# Mutating a nanobody against a phage tail protein

The target is a phage tail protein from Enterobacteriaceae, possibly a single domain of it: MDNYPIGSPIPWPSTTPPPGYFLMAGQRFSCGSYPQLARAYPGCVLPDLRGVFIRGLDNGRGLDPGRSVLSYQGDQSNMTASTGGDLKGHHHGMTYYYPGPQEVRPKNVAFNYIVRAG

The starting binder is a nanobody, numbered sequentially along its chain: QVQLQESGGGLVQAGGSLRLSCAASGSISSILVVDWDRQAPGKQRELVATINSGDDTKYADSVKGRFTISRDNAKNTVYLQMNSLKPEDTAVYYCNALIELSPDRQGLYWGQGTQVTVSS

Co-folded model of the target and the binder:
Amino acid sequence: MDNYPIGSPIPWPSTTPPPGYFLMAGQRFSCGSYPQLARAYPGCVLPDLRGVFIRGLDNGRGLDPGRSVLSYQGDQSNMTASTGGDLKGHHHGMTYYYPGPQEVRPKNVAFNYIVRAG
Amino acid sequence: QVQLQESGGGLVQAGGSLRLSCAASGSISSILVVDWDRQAPGKQRELVATINSGDDTKYADSVKGRFTISRDNAKNTVYLQMNSLKPEDTAVYYCNALIELSPDRQGLYWGQGTQVTVSS
């Protein structure tokens, strides 16, 4: 019962959390009913962790600068395209990257994130 | 047993309006989050709008300014008001919800979808 601090996201392999745990899906919770959870999330709103990865905060390392704890970062994806061809496409193209409709992602297995509420 | 039921879909001409409803039935304490997604033929399912119990909302860029999500706590129902509809809004619209069953018990539920068709 005391393996995780209240407020820590926990990977969970089903859509039904055990009693005493909440799915982390952007919902409000009662600050008064869950005072320990409110210390971790003082606005009494859980972050929505559905469909996202948790990334370590940069903390000045330079790999992801300008981030605040709990900030959201959207995907960044590119499509390759060739340029330099005429209507017949005979000469060549240089490969460019430009914004694409699909995110670039590593292979993954989806878990829900739950949090101990109190 | 908890069920989500979408309604309000149909055929409408471009520029028209529809209001979709997502009603939760069964023994529930409250609705915590509702998403409206849509899927057009041959396309991937996309998030359209979301609302939580504090009325925090987010919208897809493609519908921002035209669609409004809202909720009625007394009826356990969430609405999607769709104005200035375009043919590209044609899709099956699904609601899904995080529902509080009791104070520390939650579950995710999905509706079966409602068809919206926008003709030119």
């Amino acid at each position: 019962m005391d393996n995780y601090p209240i407020g820590s996201p926990i990977p969970w392999p089903s859509t039904t959390p055990p009693p005493g745990y909440f799915l982390m899906a952007g919902q409000r919770f009662s600050c008064g009913s869950y005072p320990q959870l409110a210390r971790a999330y003082p606005g009494c709103v859980l972050p929505d962790l559905r469909g996202v990865f948790i990334r370590g905060l940069d903390n000045g390392r330079g790999l992801d600068p300008g981030r605040s704890v709990l900030s959201y970062q959207g995907d960044q994806s590119n499509m390759t395209a060739s340029t330099g061809g005429d209507l017949k496409g005979h000469h060549h193209g240089m490969t460019y990257y430009y914004p694409g409709p699909q995110e670039v992602r590593p292979k993954n297995v989806a878990f829900n994130y739950i949090v101990r509420a109190g | 047993q908890v069920q989500l039921q979408e309604s309000g879909g149909g055929l409408v001409q471009a520029g028209g309006s529809l209001r979709l409803s997502c009603a939760a039935s069964g023994s529930i304490s409250s609705i915590l989050v509702v998403d409206w997604d849509r899927q057009a033929p041959g396309k991937q399912r996309e998030l359209v709008a979301t609302i939580n119990s504090g009325d925090d909302t987010k919208y897809a860029d493609s519908v921002k300014g035209r669609f409004t999500i809202s909720r009625d706590n007394a009826k356990n129902t969430v609405y999607l008001q769709m104005n200035s509809l375009k043919p590209e809004d044609t899709a099956v619209y699904y609601c899904n919800a995080l529902i509080e069953l009791s104070p520390d018990r939650q579950g995710l539920y999905w509706g079966q979808g409602t068809q919206v068709t926008v003709s030119s």

All structures and binding changes here are computed rather than measured, and each outcome reflects how a prediction rates that variant's interface.

1. The double mutation L32H/T50W is expected to hurt binding relative to the starting design, our first baseline. In that design, L32 in the binder's CDR1 rests against target Q27, while T50 in CDR2 only grazes target R50. The variant puts a polar ring in place of the leucine and a very bulky one in place of the threonine. It cannot be placed on the target with confidence, so there are no new contacts to read. Either mutation could be responsible, and neither is kept.

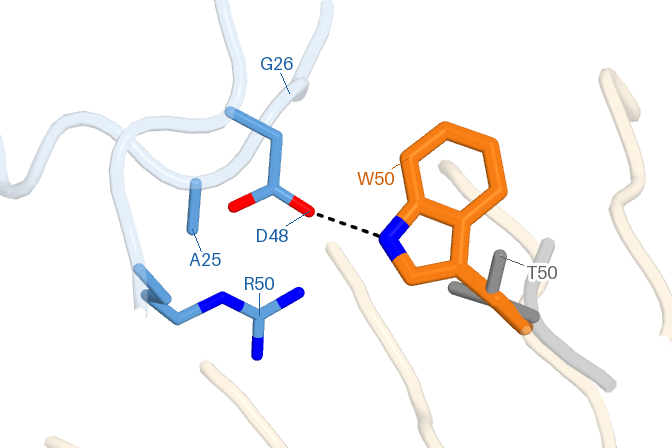
The T50W site near target A25, G26, D48 and R50, with the old side chain in gray, the new one in orange and target residues in blue. Throughout, dashed lines are the polar contacts of just the one model drawn; the discussion ignores those that don't recur across predictions.

2. G107Y is expected to help. G107, in the binder's CDR3, has no side chain and no lasting contact with the target, whereas the tyrosine lies against target T16. Meanwhile, binder P103 loses its backbone hydrogen bond to target Y34, and binder Q106 loses its bond to the backbone of target L23. A plausible reading is that covering unused surface with an aromatic ring is worth more than those bonds. This variant becomes the baseline.

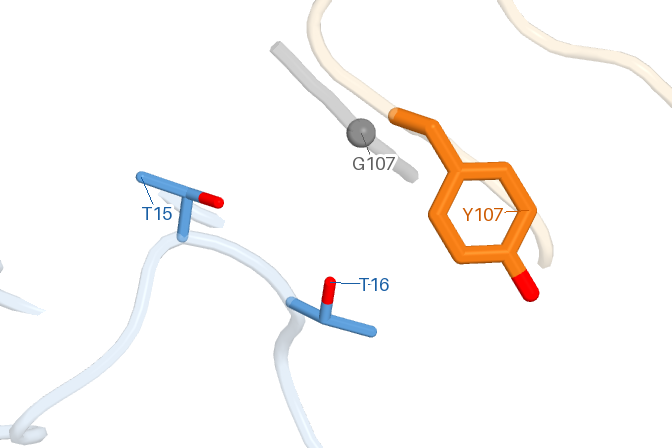
G107Y beside target T15 and T16.

3. D35Q is expected to hurt. In the baseline, D35 in CDR1 forms a salt bridge with target R50, but the glutamine only brushes that arginine. Glutamine can still make hydrogen bonds, yet it has no negative charge, so the result suggests that the charge pairing matters here. D35 stays.

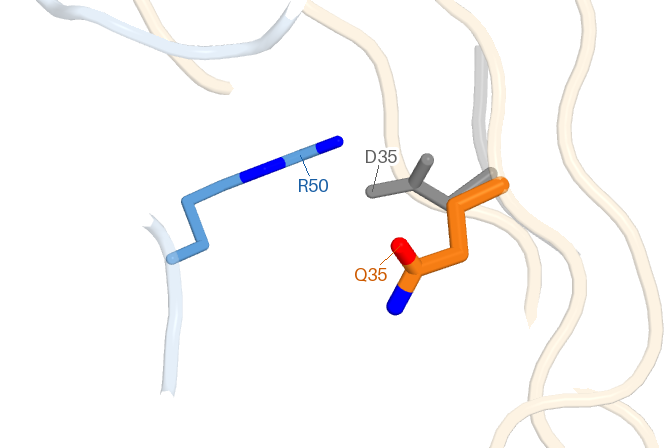
D35Q and target R50.

4. With G54E, the expected effect on binding is strongly harmful. G54 in CDR2 sits at the edge of contact with target R28, so a glutamate might seem well placed for a salt bridge. Instead, the variant has no reliable bound arrangement. Glycine takes up little room and permits backbone angles that other residues adopt poorly, and either property may be needed here. The baseline is unchanged.

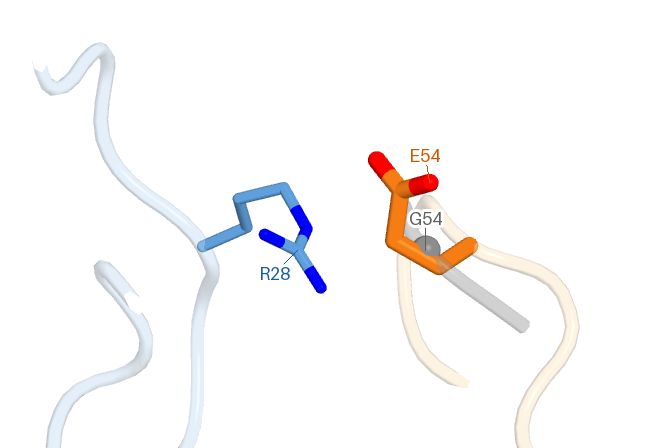
G54E near target R28.

5. Q106L is expected to hurt badly. Q106 in CDR3 does double duty, leaning on target F22 and hydrogen bonding to target Q27. Leucine could in principle pack against the phenylalanine, but its side chain cannot make the hydrogen bond. The prediction finds no convincing placement for the variant, which hints that a purely hydrophobic residue is not enough at this site. The glutamine is retained.

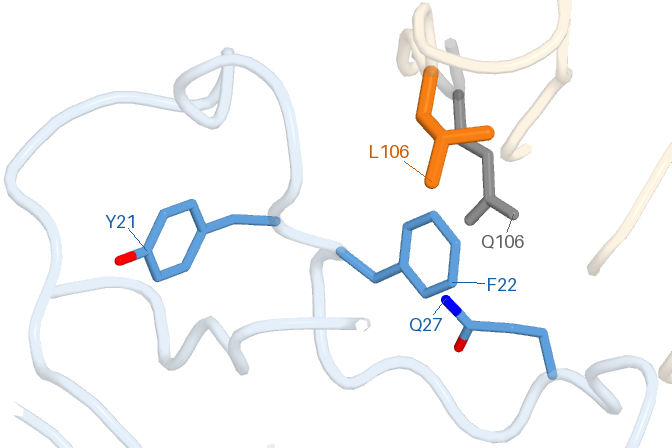
Q106L laid onto the earlier design's pose, with target Y21, F22 and Q27.

6. G54D is also expected to hurt a great deal. Aspartate offers the same charge as glutamate on a shorter side chain, but the glycine's faint contact with target R28 again gives way to an uncertain complex. With both acids faring poorly, the extra length of glutamate is unlikely to be the explanation. Space or loop geometry seems to matter more than the nearby positive charge, and G54 remains.

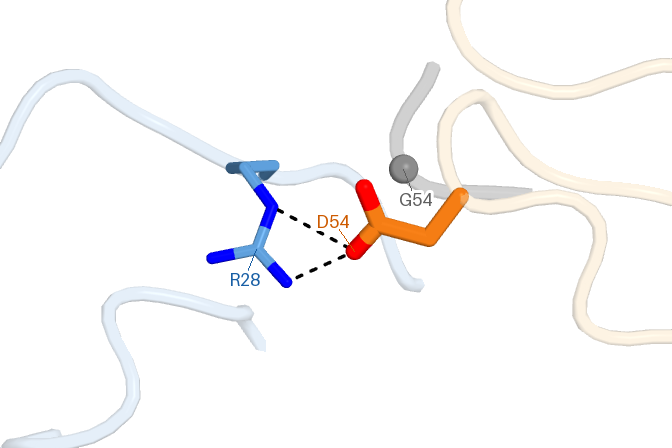
G54D near target R28.

7. Together, G54Y/D56N are expected to hurt severely. Both lie in CDR2: the first puts a large ring where glycine skims target R28, and the second removes the charge that D56 uses in a salt bridge with the same arginine. No trustworthy bound structure emerges. Since the other replacements of G54 do comparable damage alone, this variant says little about the importance of D56. Both mutations are dropped.

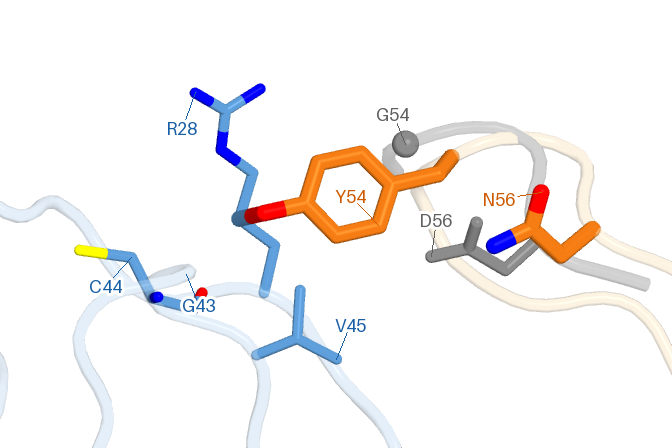
G54Y/D56N with target R28, G43, C44 and V45.

8. For D35R/S53R, the prediction is that binding is hurt substantially. D35 in CDR1 pairs with target R50, and S53 in CDR2 lightly touches target R28, so each mutation puts a long, positive side chain near a target arginine. The variant's position on the target is unresolved. Charge repulsion and the loss of the D35 salt bridge are reasonable suspects, though the effects of the two mutations cannot be separated. The baseline stands.

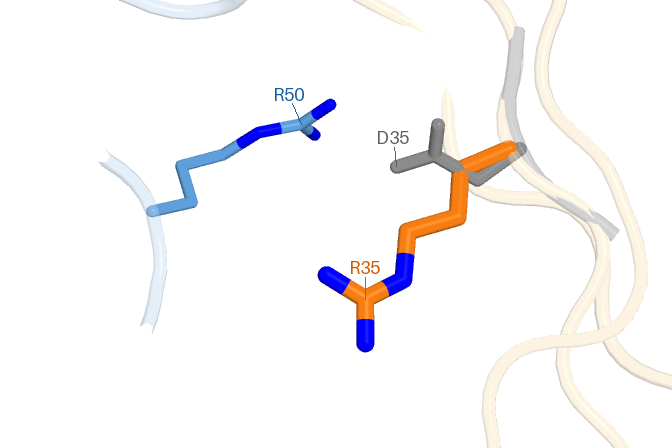
D35R laid onto the earlier design's pose, with target R50.

9. S53N is expected to help. Where the serine in CDR2 scarcely reaches target R28, the asparagine packs against it and hydrogen bonds to its backbone. The slightly longer, neutral side chain probably closes a gap without bringing a like charge to the arginine. Notice how differently neighbors can behave: position 53 accepts a modest enlargement, while every replacement tried at 54 does harm. S53N joins G107Y in the baseline.

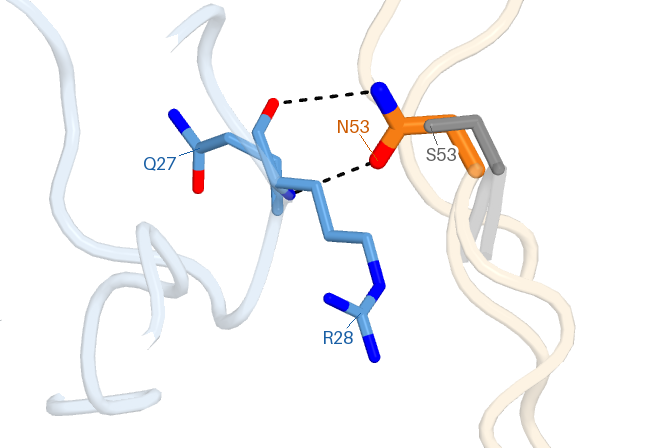
S53N with target Q27 and R28.

10. N52K/L108V is expected to hurt heavily. In CDR2, N52 hydrogen bonds to the backbone of target G26. The lysine instead packs against G26 and forms a salt bridge with target D48, but it also comes close to the positive charge of target R50. In CDR3, shortening L108 to valine reduces its packing on target L23 to glancing contact with L23 and T15. Elsewhere, binder D104 gains a backbone-to-backbone hydrogen bond with target G20, and binder D56 loses its salt bridge to target R28. Repulsion and weaker packing could both contribute, and a new salt bridge evidently does not guarantee a better interface. Neither mutation is carried forward.

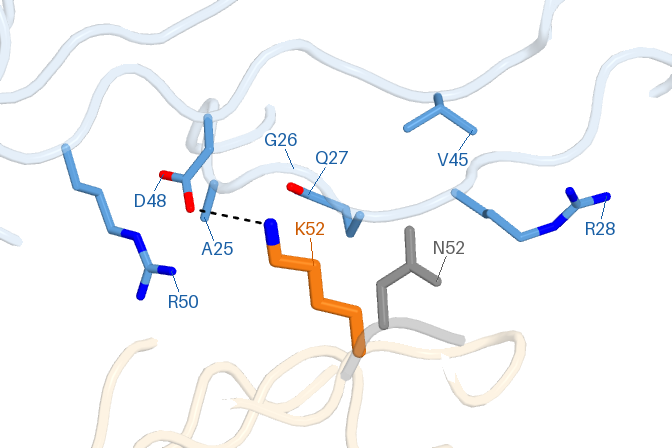
N52K among target residues including G26, D48 and R50.

11. P103M is expected to make little difference. In the current baseline, P103 in CDR3 has no persistent contact with the target, and the methionine makes only a marginal one with target Y34. The position appears peripheral enough that a longer hydrophobic side chain finds little to bury. With no clear gain, the proline stays.

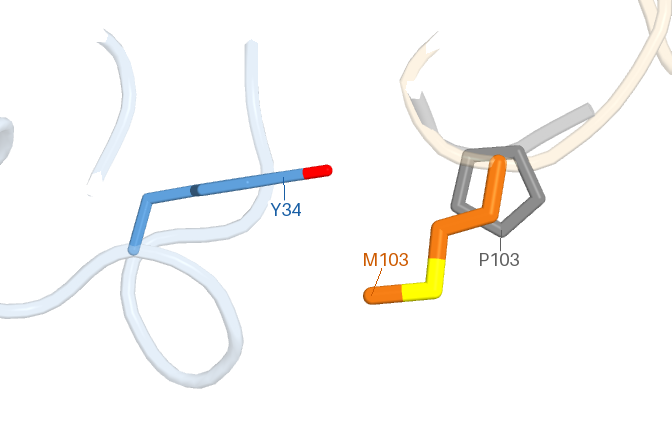
P103M near target Y34.

12. The pair V33Q/Q106T is expected to hurt greatly. V33 in CDR1 packs against target Q27, while Q106 in CDR3 hydrogen bonds to Q27 and rests on target F22. The variant thus changes two partners of the same target residue, and it yields no dependable complex. Glutamine may be too long or polar for the valine's place, and threonine may be too short to do the work of Q106. Which matters more is unknown, and the baseline is kept.

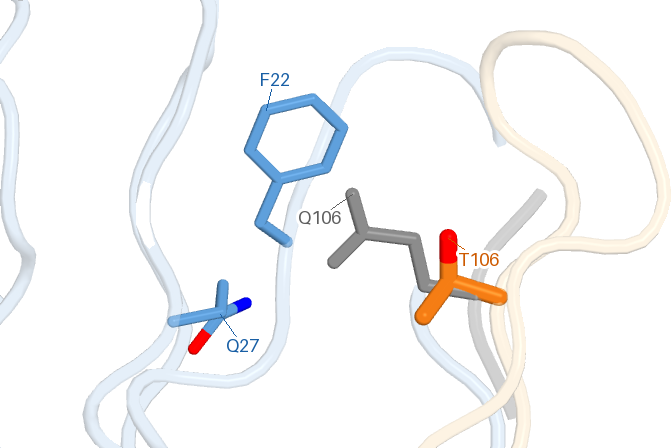
Q106T laid onto the earlier design's pose, with target F22 and Q27.

13. L32I is expected to hurt. The isoleucine in CDR1 still packs against target Q27, as the leucine does, but binder L98 in CDR3 loses its own contact with Q27. Isoleucine has the same size as leucine and branches closer to the backbone, which may disturb how the neighboring side chains fit together. Even a conservative mutation deserves a look beyond the mutated residue. L32 is retained.

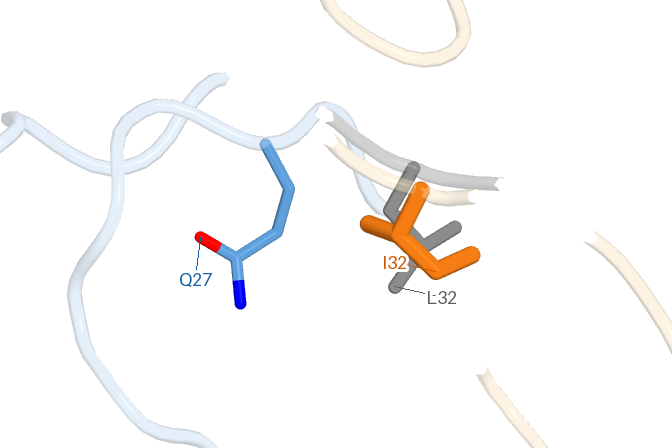
L32I against target Q27.

14. V33F is expected to hurt considerably. It replaces the compact CDR1 valine that lies against target Q27 with a much larger aromatic side chain, and the binder no longer docks with any certainty. Both residues are hydrophobic, so size or shape is the likely problem. A tight pocket would also be consistent with the result for V33Q/Q106T. The valine stays.

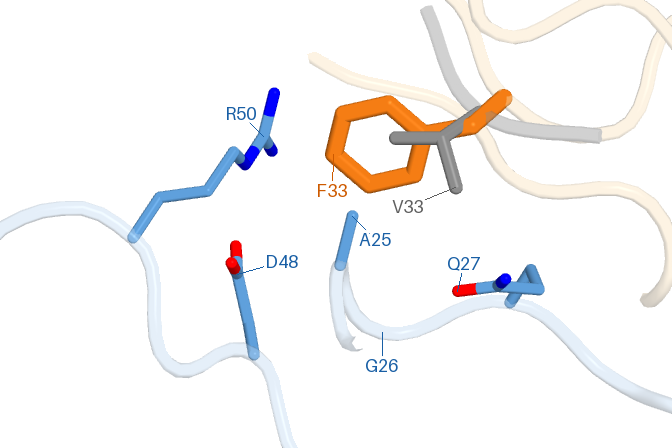
V33F with target A25, G26, Q27, D48 and R50.

15. V34A/N52Y is expected to help. Binder position 34, in CDR1, makes no stable target contact as either valine or alanine. In CDR2, the hydrogen bond from N52 to the backbone of target G26 is replaced by a tyrosine that packs against G26 and target D48 and hydrogen bonds to D48. Like the earlier lysine, it engages the aspartate, but it brings no positive charge toward target R50. The gain comes despite the loss of the salt bridge between binder D56 and target R28. The contacts point to the tyrosine, although V34A could act indirectly and neither mutation is tested alone. Both enter the baseline.

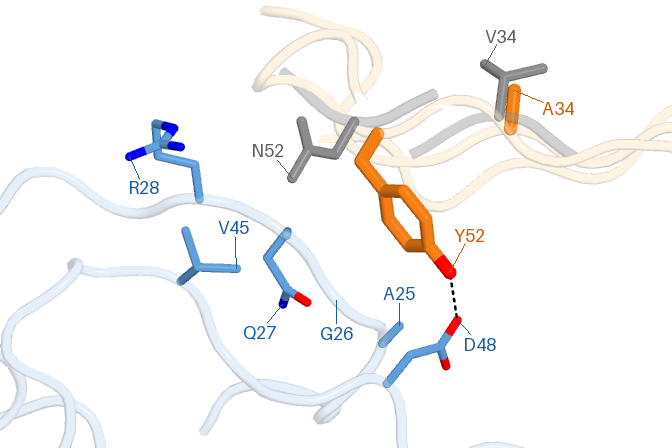
N52Y/V34A, with target residues including G26, Q27 and D48.

16. T50W, this time on its own, is expected to hurt markedly. The CDR2 threonine makes slight contact with target R50, and the tryptophan has no consistent target contact at all, while binder Y107 picks up packing against target P17. These contacts do not explain so large a loss. The bulky ring may crowd its surroundings, which would also fit L32H/T50W. The mutation is not kept.

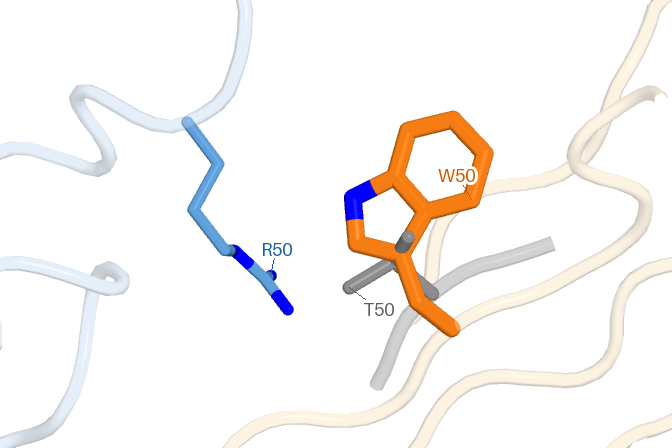
T50W near target R50.

The best design overall is variant 15, which carries V34A/N52Y/S53N/G107Y. It is predicted to bind far better than the starting nanobody, with a confidently modelled interface: QVQLQESGGGLVQAGGSLRLSCAASGSISSILVADWDRQAPGKQRELVATIYNGDDTKYADSVKGRFTISRDNAKNTVYLQMNSLKPEDTAVYYCNALIELSPDRQYLYWGQGTQVTVSS

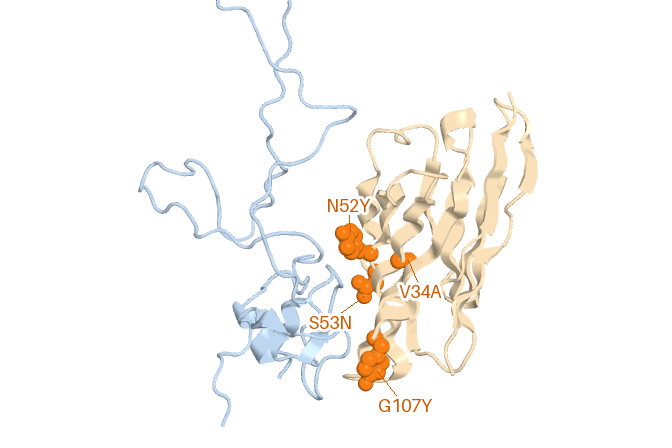
The whole final complex, with the target in pale blue, the binder in pale orange and side chains that differ from the start as orange spheres.

The predictions favor a close fit around target Q27. Binder L32, V33 and L98 supply aliphatic packing there, while Q106 provides an amide that bonds to Q27 and also lies against target F22. Alongside this core, they favor a negative charge at binder position 35 for target R50, a neutral amide at 53 for the backbone of target R28, and tyrosine at 107 against target T16. Tyrosine at 52, tested only together with A34, covers target G26 and bonds to target D48. Binder L108 and framework W110 add hydrophobic contact around target T15, with L108 also reaching target L23, and binder D104 bonds to target Y34. Position 103 appears tolerant, and the D56 salt bridge seems dispensable.

The predictions disfavor replacing binder G54, adding bulk at 33 or 50, changing the branching at 32, and giving up the charge at 35 or the glutamine at 106. Positive side chains near target R28 and R50, and a shorter residue at binder position 108, also look unfavorable, though that evidence comes only from paired mutations.